User: The target is a GIY-YIG domain-containing protein from Paenibacillus, possibly just one domain of it, and the binder is a nanobody.

Target: MADWSRVLPFTPESAELIPEEIGIFVFLTKQLDNRMYKVIYVEQTTNLRARYLDYVNGEEPYLLEHAINYRYVVEPKQEARDAEEKLVLTEGSPTLNLIKNGALSIN

Starting nanobody: QVQLVESGGGLVQVGGSLRLSCVVSGSISNSYWMGWYRQAPGKRREMVADINPVGRTAYAGSVKGRFTISRDNAKKTSYLQMNNVKPEDTGVYYCRLYYRDSYWGQGTQVTVSS

Folding the sequences together gives this model.
């Protein structure tokens, strides 16, 4: 079971809180009625902070338009990252991941 | 090359309102964030508000509901509307443009008096 960070705001300032480590991050909606968040996107990366800043700089416009929050987890073991990512994809059905792999059509 | 100029600061009474402006000059055509930060004497510079390239906003808890950030992309300008100001809002206000690196204005003083 992954030890995810607390929910953090998707802003350039928030990047200071992210370690330059290998891990997984997810982008999230605003908090829902049951205090849960919907996952919009999940990605593994070799450098959490550097990759997060790519999205702050607009590499994926969908995230600028839709993401409000994010979480990350530092996880150096690839098998653990793969298992956690698969769990998020299966349980969260993140919209952007589905668009990118062709499971959802662009209008 | 990219320069930011703040204006609109000054003296304002407790409970009053003030509008700050930040004009971006120079050539920049990509997505960028605009933000407002403030620094009281003897304290570190702190974030007040941010607005992203598509208009989504975020605020520090201490100003939420009282301050509003906005941007006018055609004029390359960001605004900070400060309402119901309090003594603790006193400080130098800086605008920030973020794209790859941060660019900062020189700051504009806001002083809240009773």
């Amino acid at each position: 079971m992954a030890d995810w960070s607390r929910v953090l705001p998707f802003t350039p300032e928030s990047a200071e809180l992210i370690p330059e480590e290998i891990g997984i991050f997810v982008f999230l909606t605003k908090q829902l009625d049951n205090r849960m968040y919907k996952v919009i996107y999940v990605e593994q990366t070799t450098n959490l902070r550097a990759r997060y800043l790519d999205y702050v700089n607009g590499e994926e416009p969908y995230l600028l338009e839709h993401a409000i929050n994010y979480r990350y987890v530092v996880e150096p073991k690839q098998e653990a990252r793969d298992a956690e990512e698969k769990l998020v994809l299966t349980e969260g059905s993140p919209t952007l991941n589905l668009i990118k792999n062709g499971a959802l059509s662009i209008n | 090359q990219v320069q930011l100029v703040e204006s609109g600061g000054g003296l304002v009474q407790v409970g009053g309102s003030l509008r700050l402006s930040c004009v971006v000059s120079g050539s920049i055509s990509n997505s960028y964030w605009m933000g407002w930060y403030r620094q009281a004497p003897g304290k570190r510079r702190e974030m007040v508000a941010d607005i992203n390239p598509v208009g989504r906003t975020a605020y520090a808890g201490s100003v939420k509901g009282r301050f509003t950030i906005s941007r006018d992309n055609a004029k390359k300008t960001s605004y900070l509307q400060m309402n119901n100001v309090k003594p603790e809002d006193t400080g130098v206000y800086y605008c920030r443009l973020y794209y790859r690196d941060s660019y900062w204005g020189q700051g504009t003083q806001v002083t809240v008096s009773s």

Where is the site?

Advisor: It is mostly helical, covering target residues F10 to E13 and much of A50 to I68. Numbering runs sequentially along each chain, without an antibody scheme. All structures and binding effects here are computed from modelled interfaces, not measured.

The binder's W33, in CDR1, rests against target T11, P12, V56 and L64 and hydrogen-bonds to the backbone of target V56. CDR2 lies along target L64, E65 and I68, and CDR3 meets target P12, V56 and N57. Binder Y37 and R96 engage target E13. All edits are to the binder.

User: What does R56H+R100A do to binding?

Advisor: Predicted binding becomes weaker. Binder R56 in CDR2 lies against target E65 and I68, while R100 in CDR3 hydrogen-bonds through its backbone to target N57. The variant has no reliable pose. Losing long, positive side chains near an acidic surface may hurt, but their effects cannot be separated.

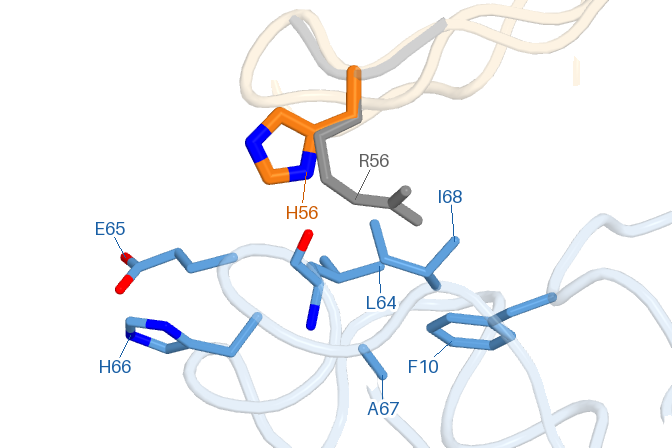
R56H overlaid on the earlier pose near target E65 and I68, with the old side chain gray, the new one orange and target residues blue. These views use one predicted model apiece and draw its polar contacts as dashes; only those that persist from model to model count as bonds in the text.

User: Suppose we introduce R56I+R96Y. What happens to binding?

Advisor: It is predicted to decrease, with no dependable placement on the target. Isoleucine offers target E65 no positive charge, and tyrosine cannot reproduce the salt bridge from R96, in CDR3, to target E13. Either loss could matter.

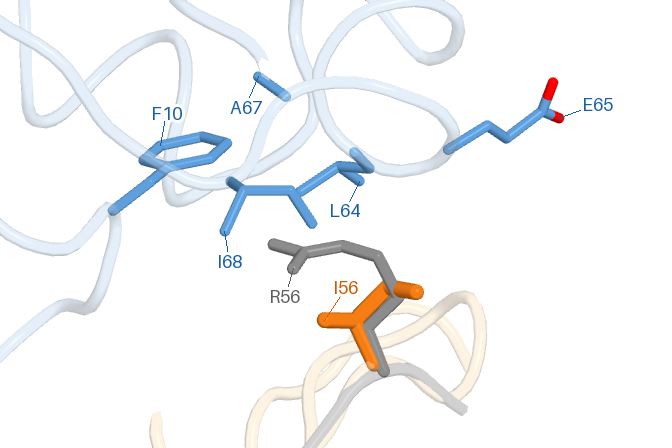
R56I overlaid on the earlier pose near target L64, E65 and I68.

User: Rate Y98F as positive, negative or null for affinity.

Advisor: Positive, by prediction, so it becomes the incumbent. In CDR3, tyrosine sits against target P12 and V56. Phenylalanine keeps both and adds target L53, while the backbones of binder F98 and S31 gain hydrogen bonds to target N57. This nonpolar patch probably suits a ring without a hydroxyl.

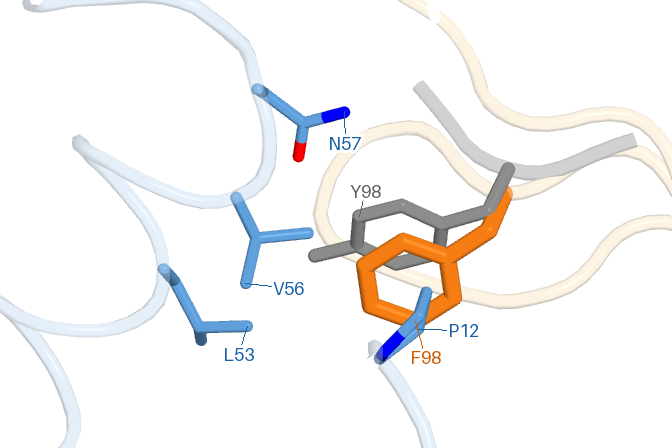
Y98F among target P12, L53, V56 and N57.

User: Classify V54K as affinity-enhancing, affinity-reducing or neutral.

Advisor: Strongly affinity-reducing, in the model. Binder V54 in CDR2 nestles against target L64 and E65, whereas the lysine variant finds no convincing pose. Despite the nearby glutamate, compact nonpolar packing seems more useful here than a positive charge.

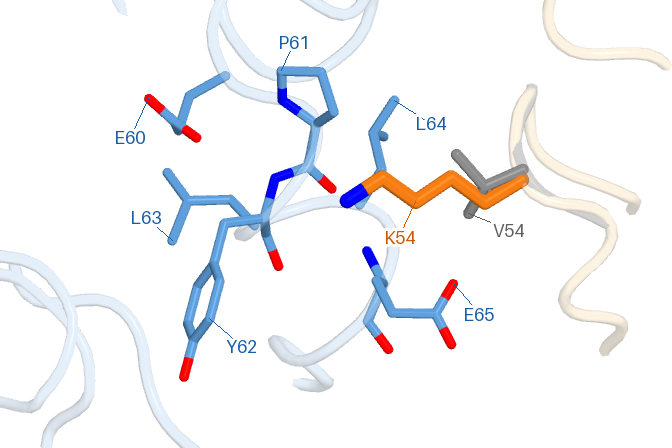
V54K overlaid on the earlier pose near target L64 and E65.

User: Consider D50S+R96Y. Does it raise, lower or preserve binding?

Advisor: It lowers predicted binding. Binder D50 in CDR2 sits close to the similarly charged target E13, and serine makes no lasting contact. Y96 trades the E13 salt bridge for a graze of target P12, and binder S31, F98 and Y99 lose contacts with target N57. Any relief from repulsion apparently fails to cover these losses.

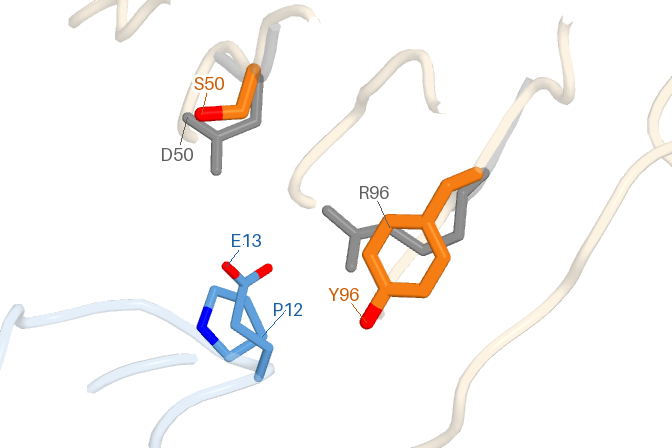
D50S+R96Y beside target P12 and E13.

User: What consequence does Y32F+R100H have?

Advisor: Modelled binding becomes weaker. Y32 in CDR1 only brushes target N57, and phenylalanine loses that touch. In the incumbent, R100 reaches target L53 and forms a salt bridge with target D54, but histidine engages only N57. Binder S31 and F98 also lose their bonds to N57. Arginine's reach and charge plausibly matter, though neither edit is isolated.

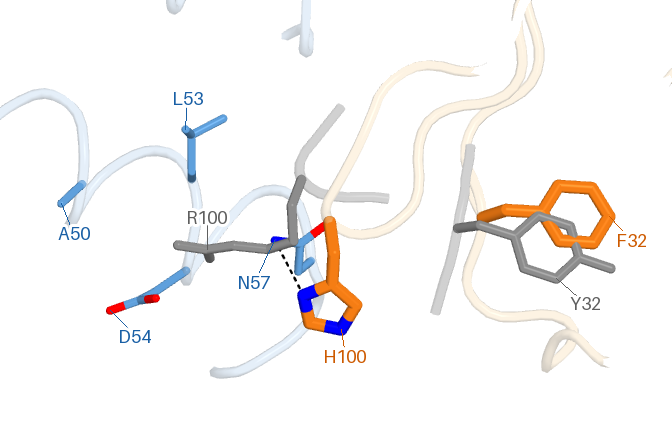
Y32F+R100H, with target A50, L53, D54 and N57.

User: If V54P goes in, what happens?

Advisor: Predicted binding decreases sharply, and no trustworthy pose preserves valine's contacts with target L64 and E65. Proline is also small and nonpolar, but it restricts the backbone and removes its amide hydrogen. Together with lysine, this suggests that the position needs a close match of shape.

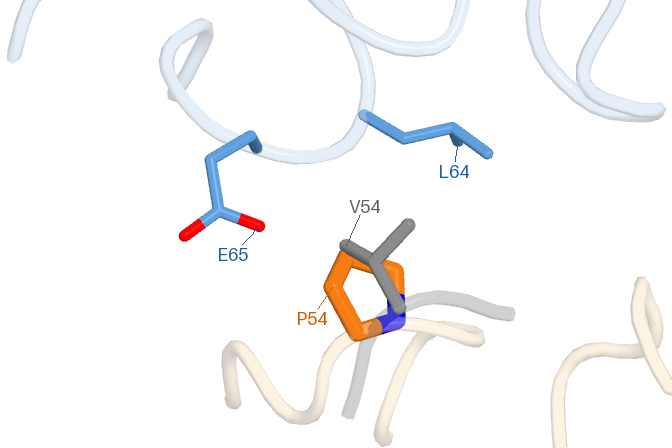
V54P beside target L64 and E65.

User: How does F98Q rate for affinity?

Advisor: Strongly negative, as computed, with the pose left uncertain. Glutamine puts a flexible, polar side chain where the ring covers target P12, L53 and V56. That fits the idea that this patch prefers a nonpolar face.

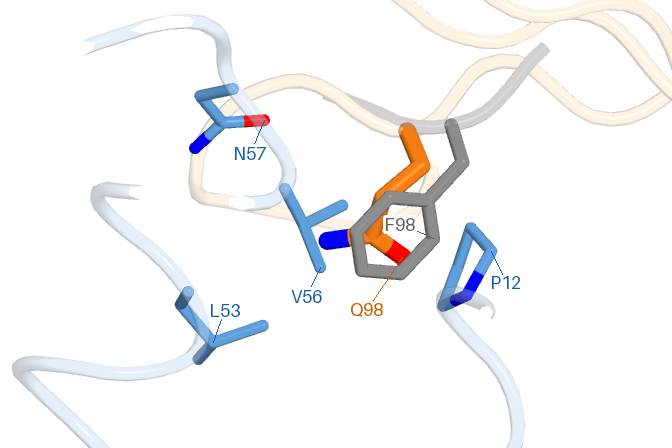
F98Q among target P12, L53, V56 and N57.

User: How would you classify N52D+R56L?

Advisor: Markedly affinity-reducing in the prediction, with no credible pose. In the incumbent's CDR2, N52 hydrogen-bonds to the backbone of target L64, and R56 to the backbone of target L64, E65 and A67. Neither aspartate nor leucine has a side-chain donor for those carbonyls, a likely cost that cannot be divided between them.

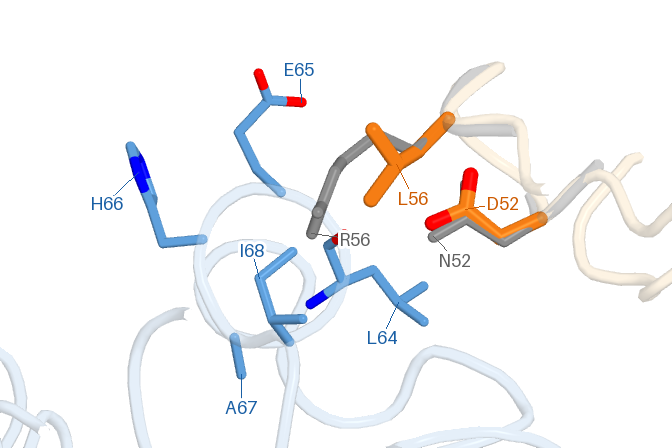
N52D+R56L overlaid on the earlier pose along target L64 to I68.

User: Consider P53L+F98W. Which way does binding go?

Advisor: The pair lowers it, in the model. Binder P53 in CDR2 touches target L64, but leucine has no stable partner. W98 keeps target P12 and reaches E13, giving up target L53, V56 and N57. Binder Y32 and Y37 gain packing, while S31, W33 and R56 each lose a contact. The larger ring, the altered loop or both may shift the fit.

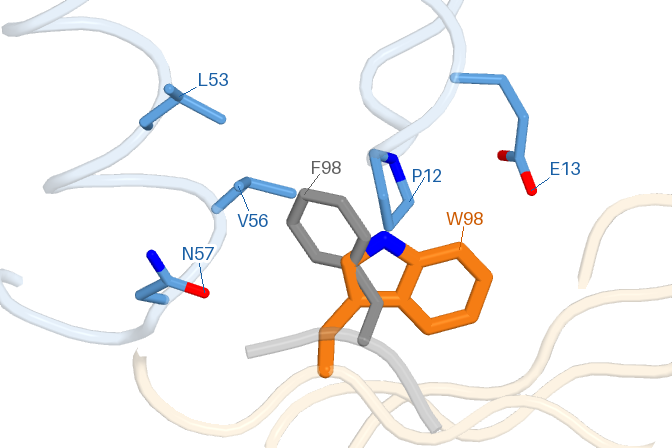
F98W with target P12, E13, L53, V56 and N57.

User: What effect does W33Y+V54I have?

Advisor: Predicted binding becomes much weaker, and the binder has no clear placement. W33 spans target T11, P12, V56 and L64, which tyrosine's smaller ring may not manage. Isoleucine adds bulk where binder V54 meets target L64 and E65. Both edits look conservative, and either could spoil a close fit.

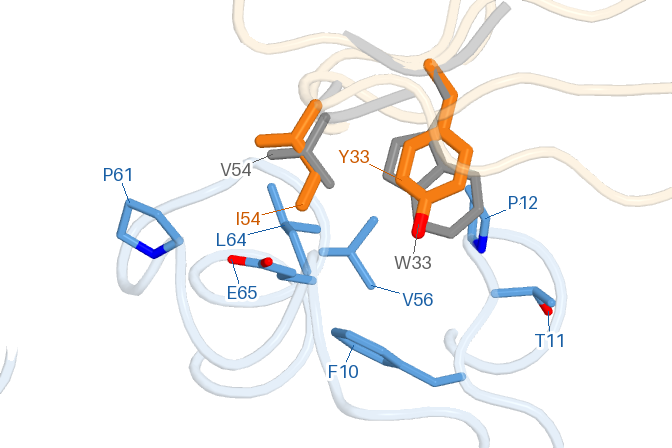
W33Y+V54I near target T11, P12, V56, L64 and E65.

User: Suppose we add S31N+S102P. What happens?

Advisor: Binding is predicted to increase, and this candidate becomes the incumbent. Position 31 in CDR1 keeps its backbone hydrogen bond to target N57, and position 102 in CDR3 makes no persistent contact before or after. The contacts do not explain the gain.

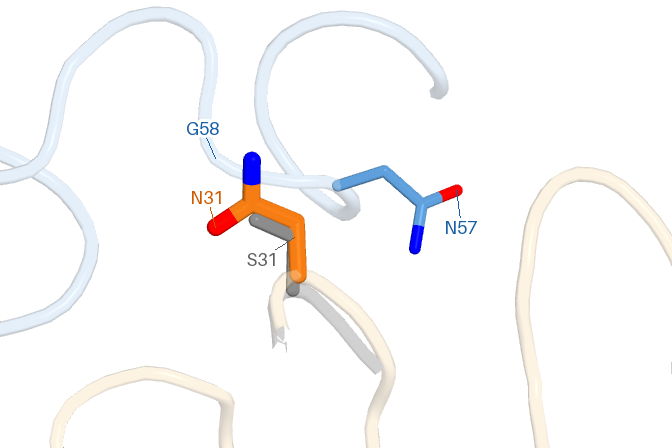
S31N beside target N57 and G58.

User: Is Y99L positive, negative or null?

Advisor: Very negative, by prediction. Y99 in CDR3 lies against target N57, and with leucine the pose becomes unreliable. The flat ring may suit asparagine's amide better than a branched chain does, or it may support the loop.

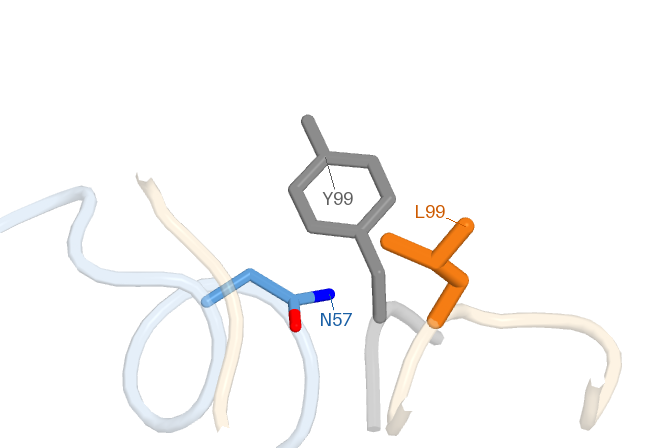
Y99L beside target N57.

User: Classify A58I+Y99L.

Advisor: Strongly affinity-reducing, as modelled, again without a dependable pose. Binder A58 in CDR2 has no regular target contact. Removing the ring beside target N57 is already very costly alone, so this says little about isoleucine.

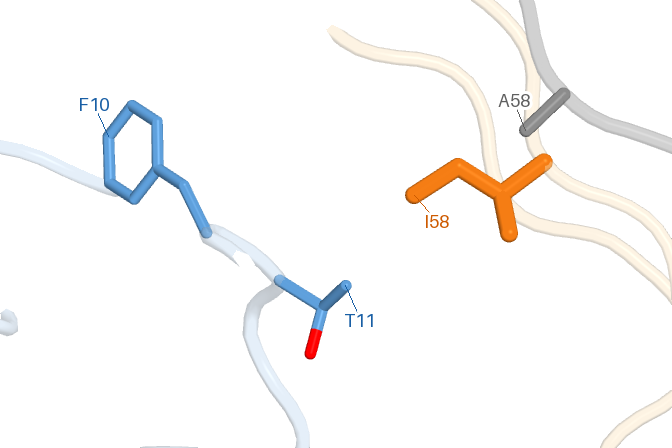
A58I near target F10 and T11.

User: Does N30D+Y99L raise, lower or preserve binding?

Advisor: It greatly lowers predicted binding and leaves the pose unresolved. N30 in CDR1 has no lasting contact to lose. Y99L could account for the drop, so the effect of the added negative charge is unclear.

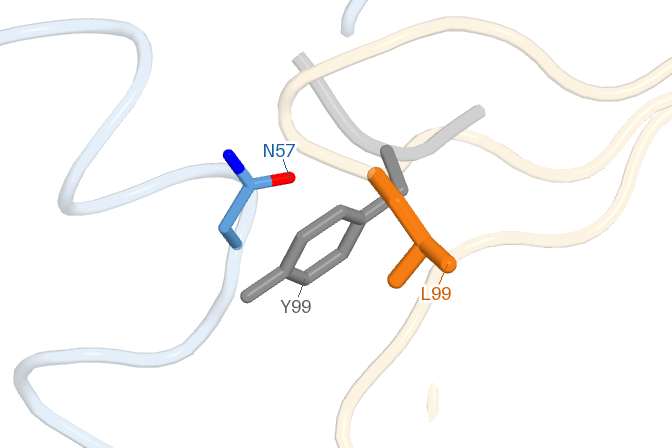
Y99L next to target N57.

User: What consequence does the reversion N31S have?

Advisor: Essentially none; predicted binding is about unchanged, and the incumbent keeps N31. Either residue bonds to target N57 through its backbone, which may be why the side chain matters little. This points to S102P as the source of the earlier gain, perhaps by stiffening CDR3.

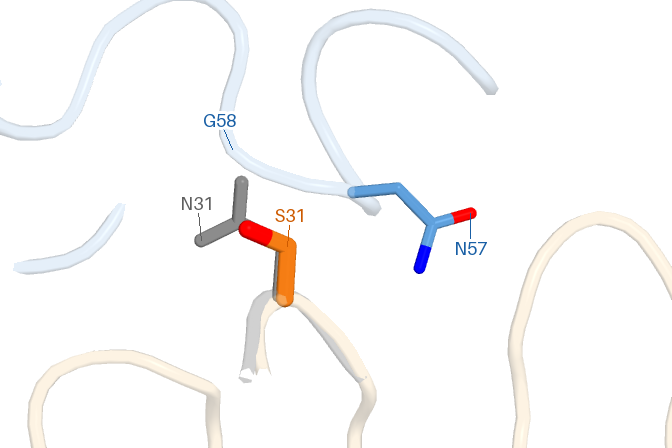
N31S beside target N57 and G58.

User: If we introduce V54R+R56L, what happens?

Advisor: Computed binding decreases steeply, with no convincing pose. Arginine replaces the compact valine against target L64 and E65, while leucine removes the donor that bonds to the backbone of target L64 and A67. Moving the positive charge along CDR2 apparently cannot substitute for the original arrangement.

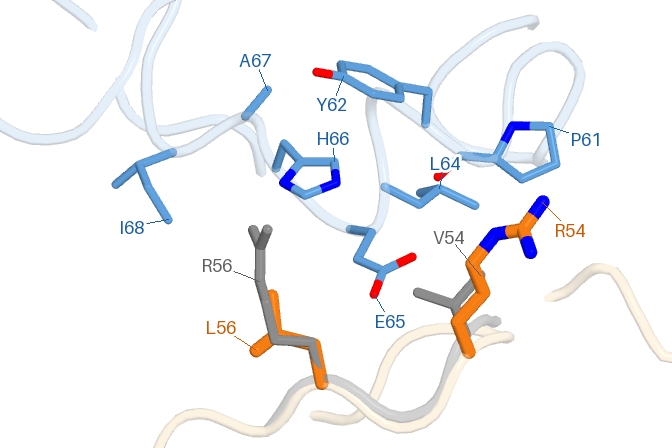
V54R+R56L overlaid on the earlier pose near target L64, E65 and A67.

User: Rate A58I+D101K for affinity.

Advisor: Positive, in the prediction, making it the incumbent. Binder I58 just grazes target T11, which alanine does not reach, and binder N52 gains packing against target L64. Position 101 in CDR3 holds no steady contact with either side chain. Slightly closer packing or a more positive charge near this acidic site could help, but neither edit can take the credit alone.

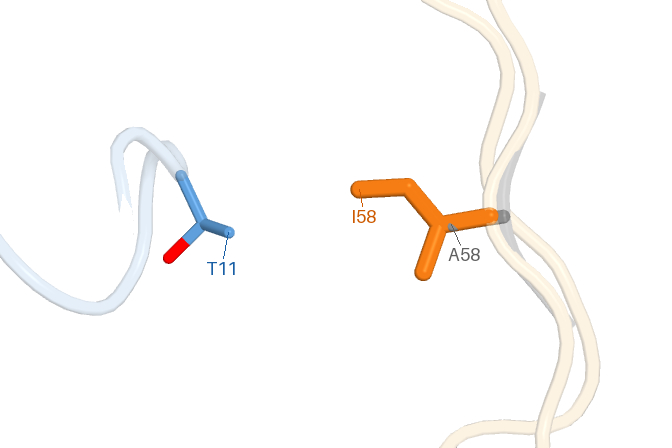
A58I beside target T11.

User: Which design is best overall, and what does this target want?

Advisor: The best carries S31N+A58I+Y98F+D101K+S102P. It is predicted to bind far better than the start, with a confidently modelled interface.

Final nanobody: QVQLVESGGGLVQVGGSLRLSCVVSGSISNNYWMGWYRQAPGKRREMVADINPVGRTIYAGSVKGRFTISRDNAKKTSYLQMNNVKPEDTGVYYCRLFYRKPYWGQGTQVTVSS

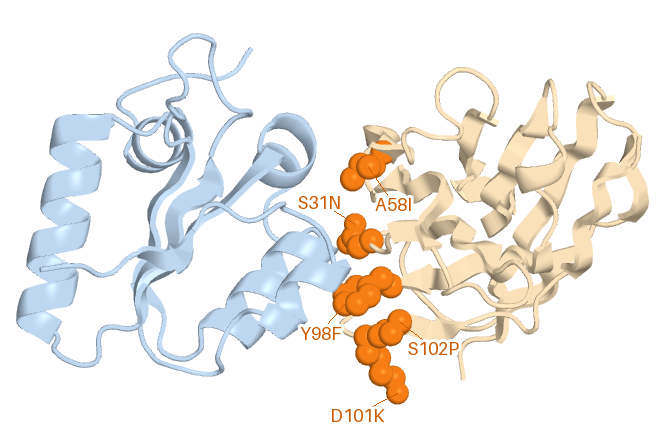
The final complex, with the target pale blue, the binder pale orange and side chains that differ from the start as orange spheres.

The predictions favor a nonpolar center: binder W33 across target T11, P12, V56 and L64, and F98 against target P12, L53 and V56. Phenylalanine outperforms tyrosine and glutamine there. They also favor the ring of binder Y99 beside target N57, which receives backbone hydrogen bonds from binder positions 31, 98 and 100.

In CDR2, they favor compact P53 and V54 against target L64, with N52 and R56 as donors to the target backbone. Binder R96 and R100 supply salt bridges to target E13 and D54, and Y37 also hydrogen-bonds to E13. The evidence for W33, N52, P53 and the arginines comes from paired edits, so it is less specific, and Y37 is untested.

They argue against lysine or proline at binder position 54, glutamine at 98, leucine at 99, and combinations that remove the interface arginines. The room for change appears to lie at the margins, where P102 and the pairing of I58 with K101 are favored despite little direct contact.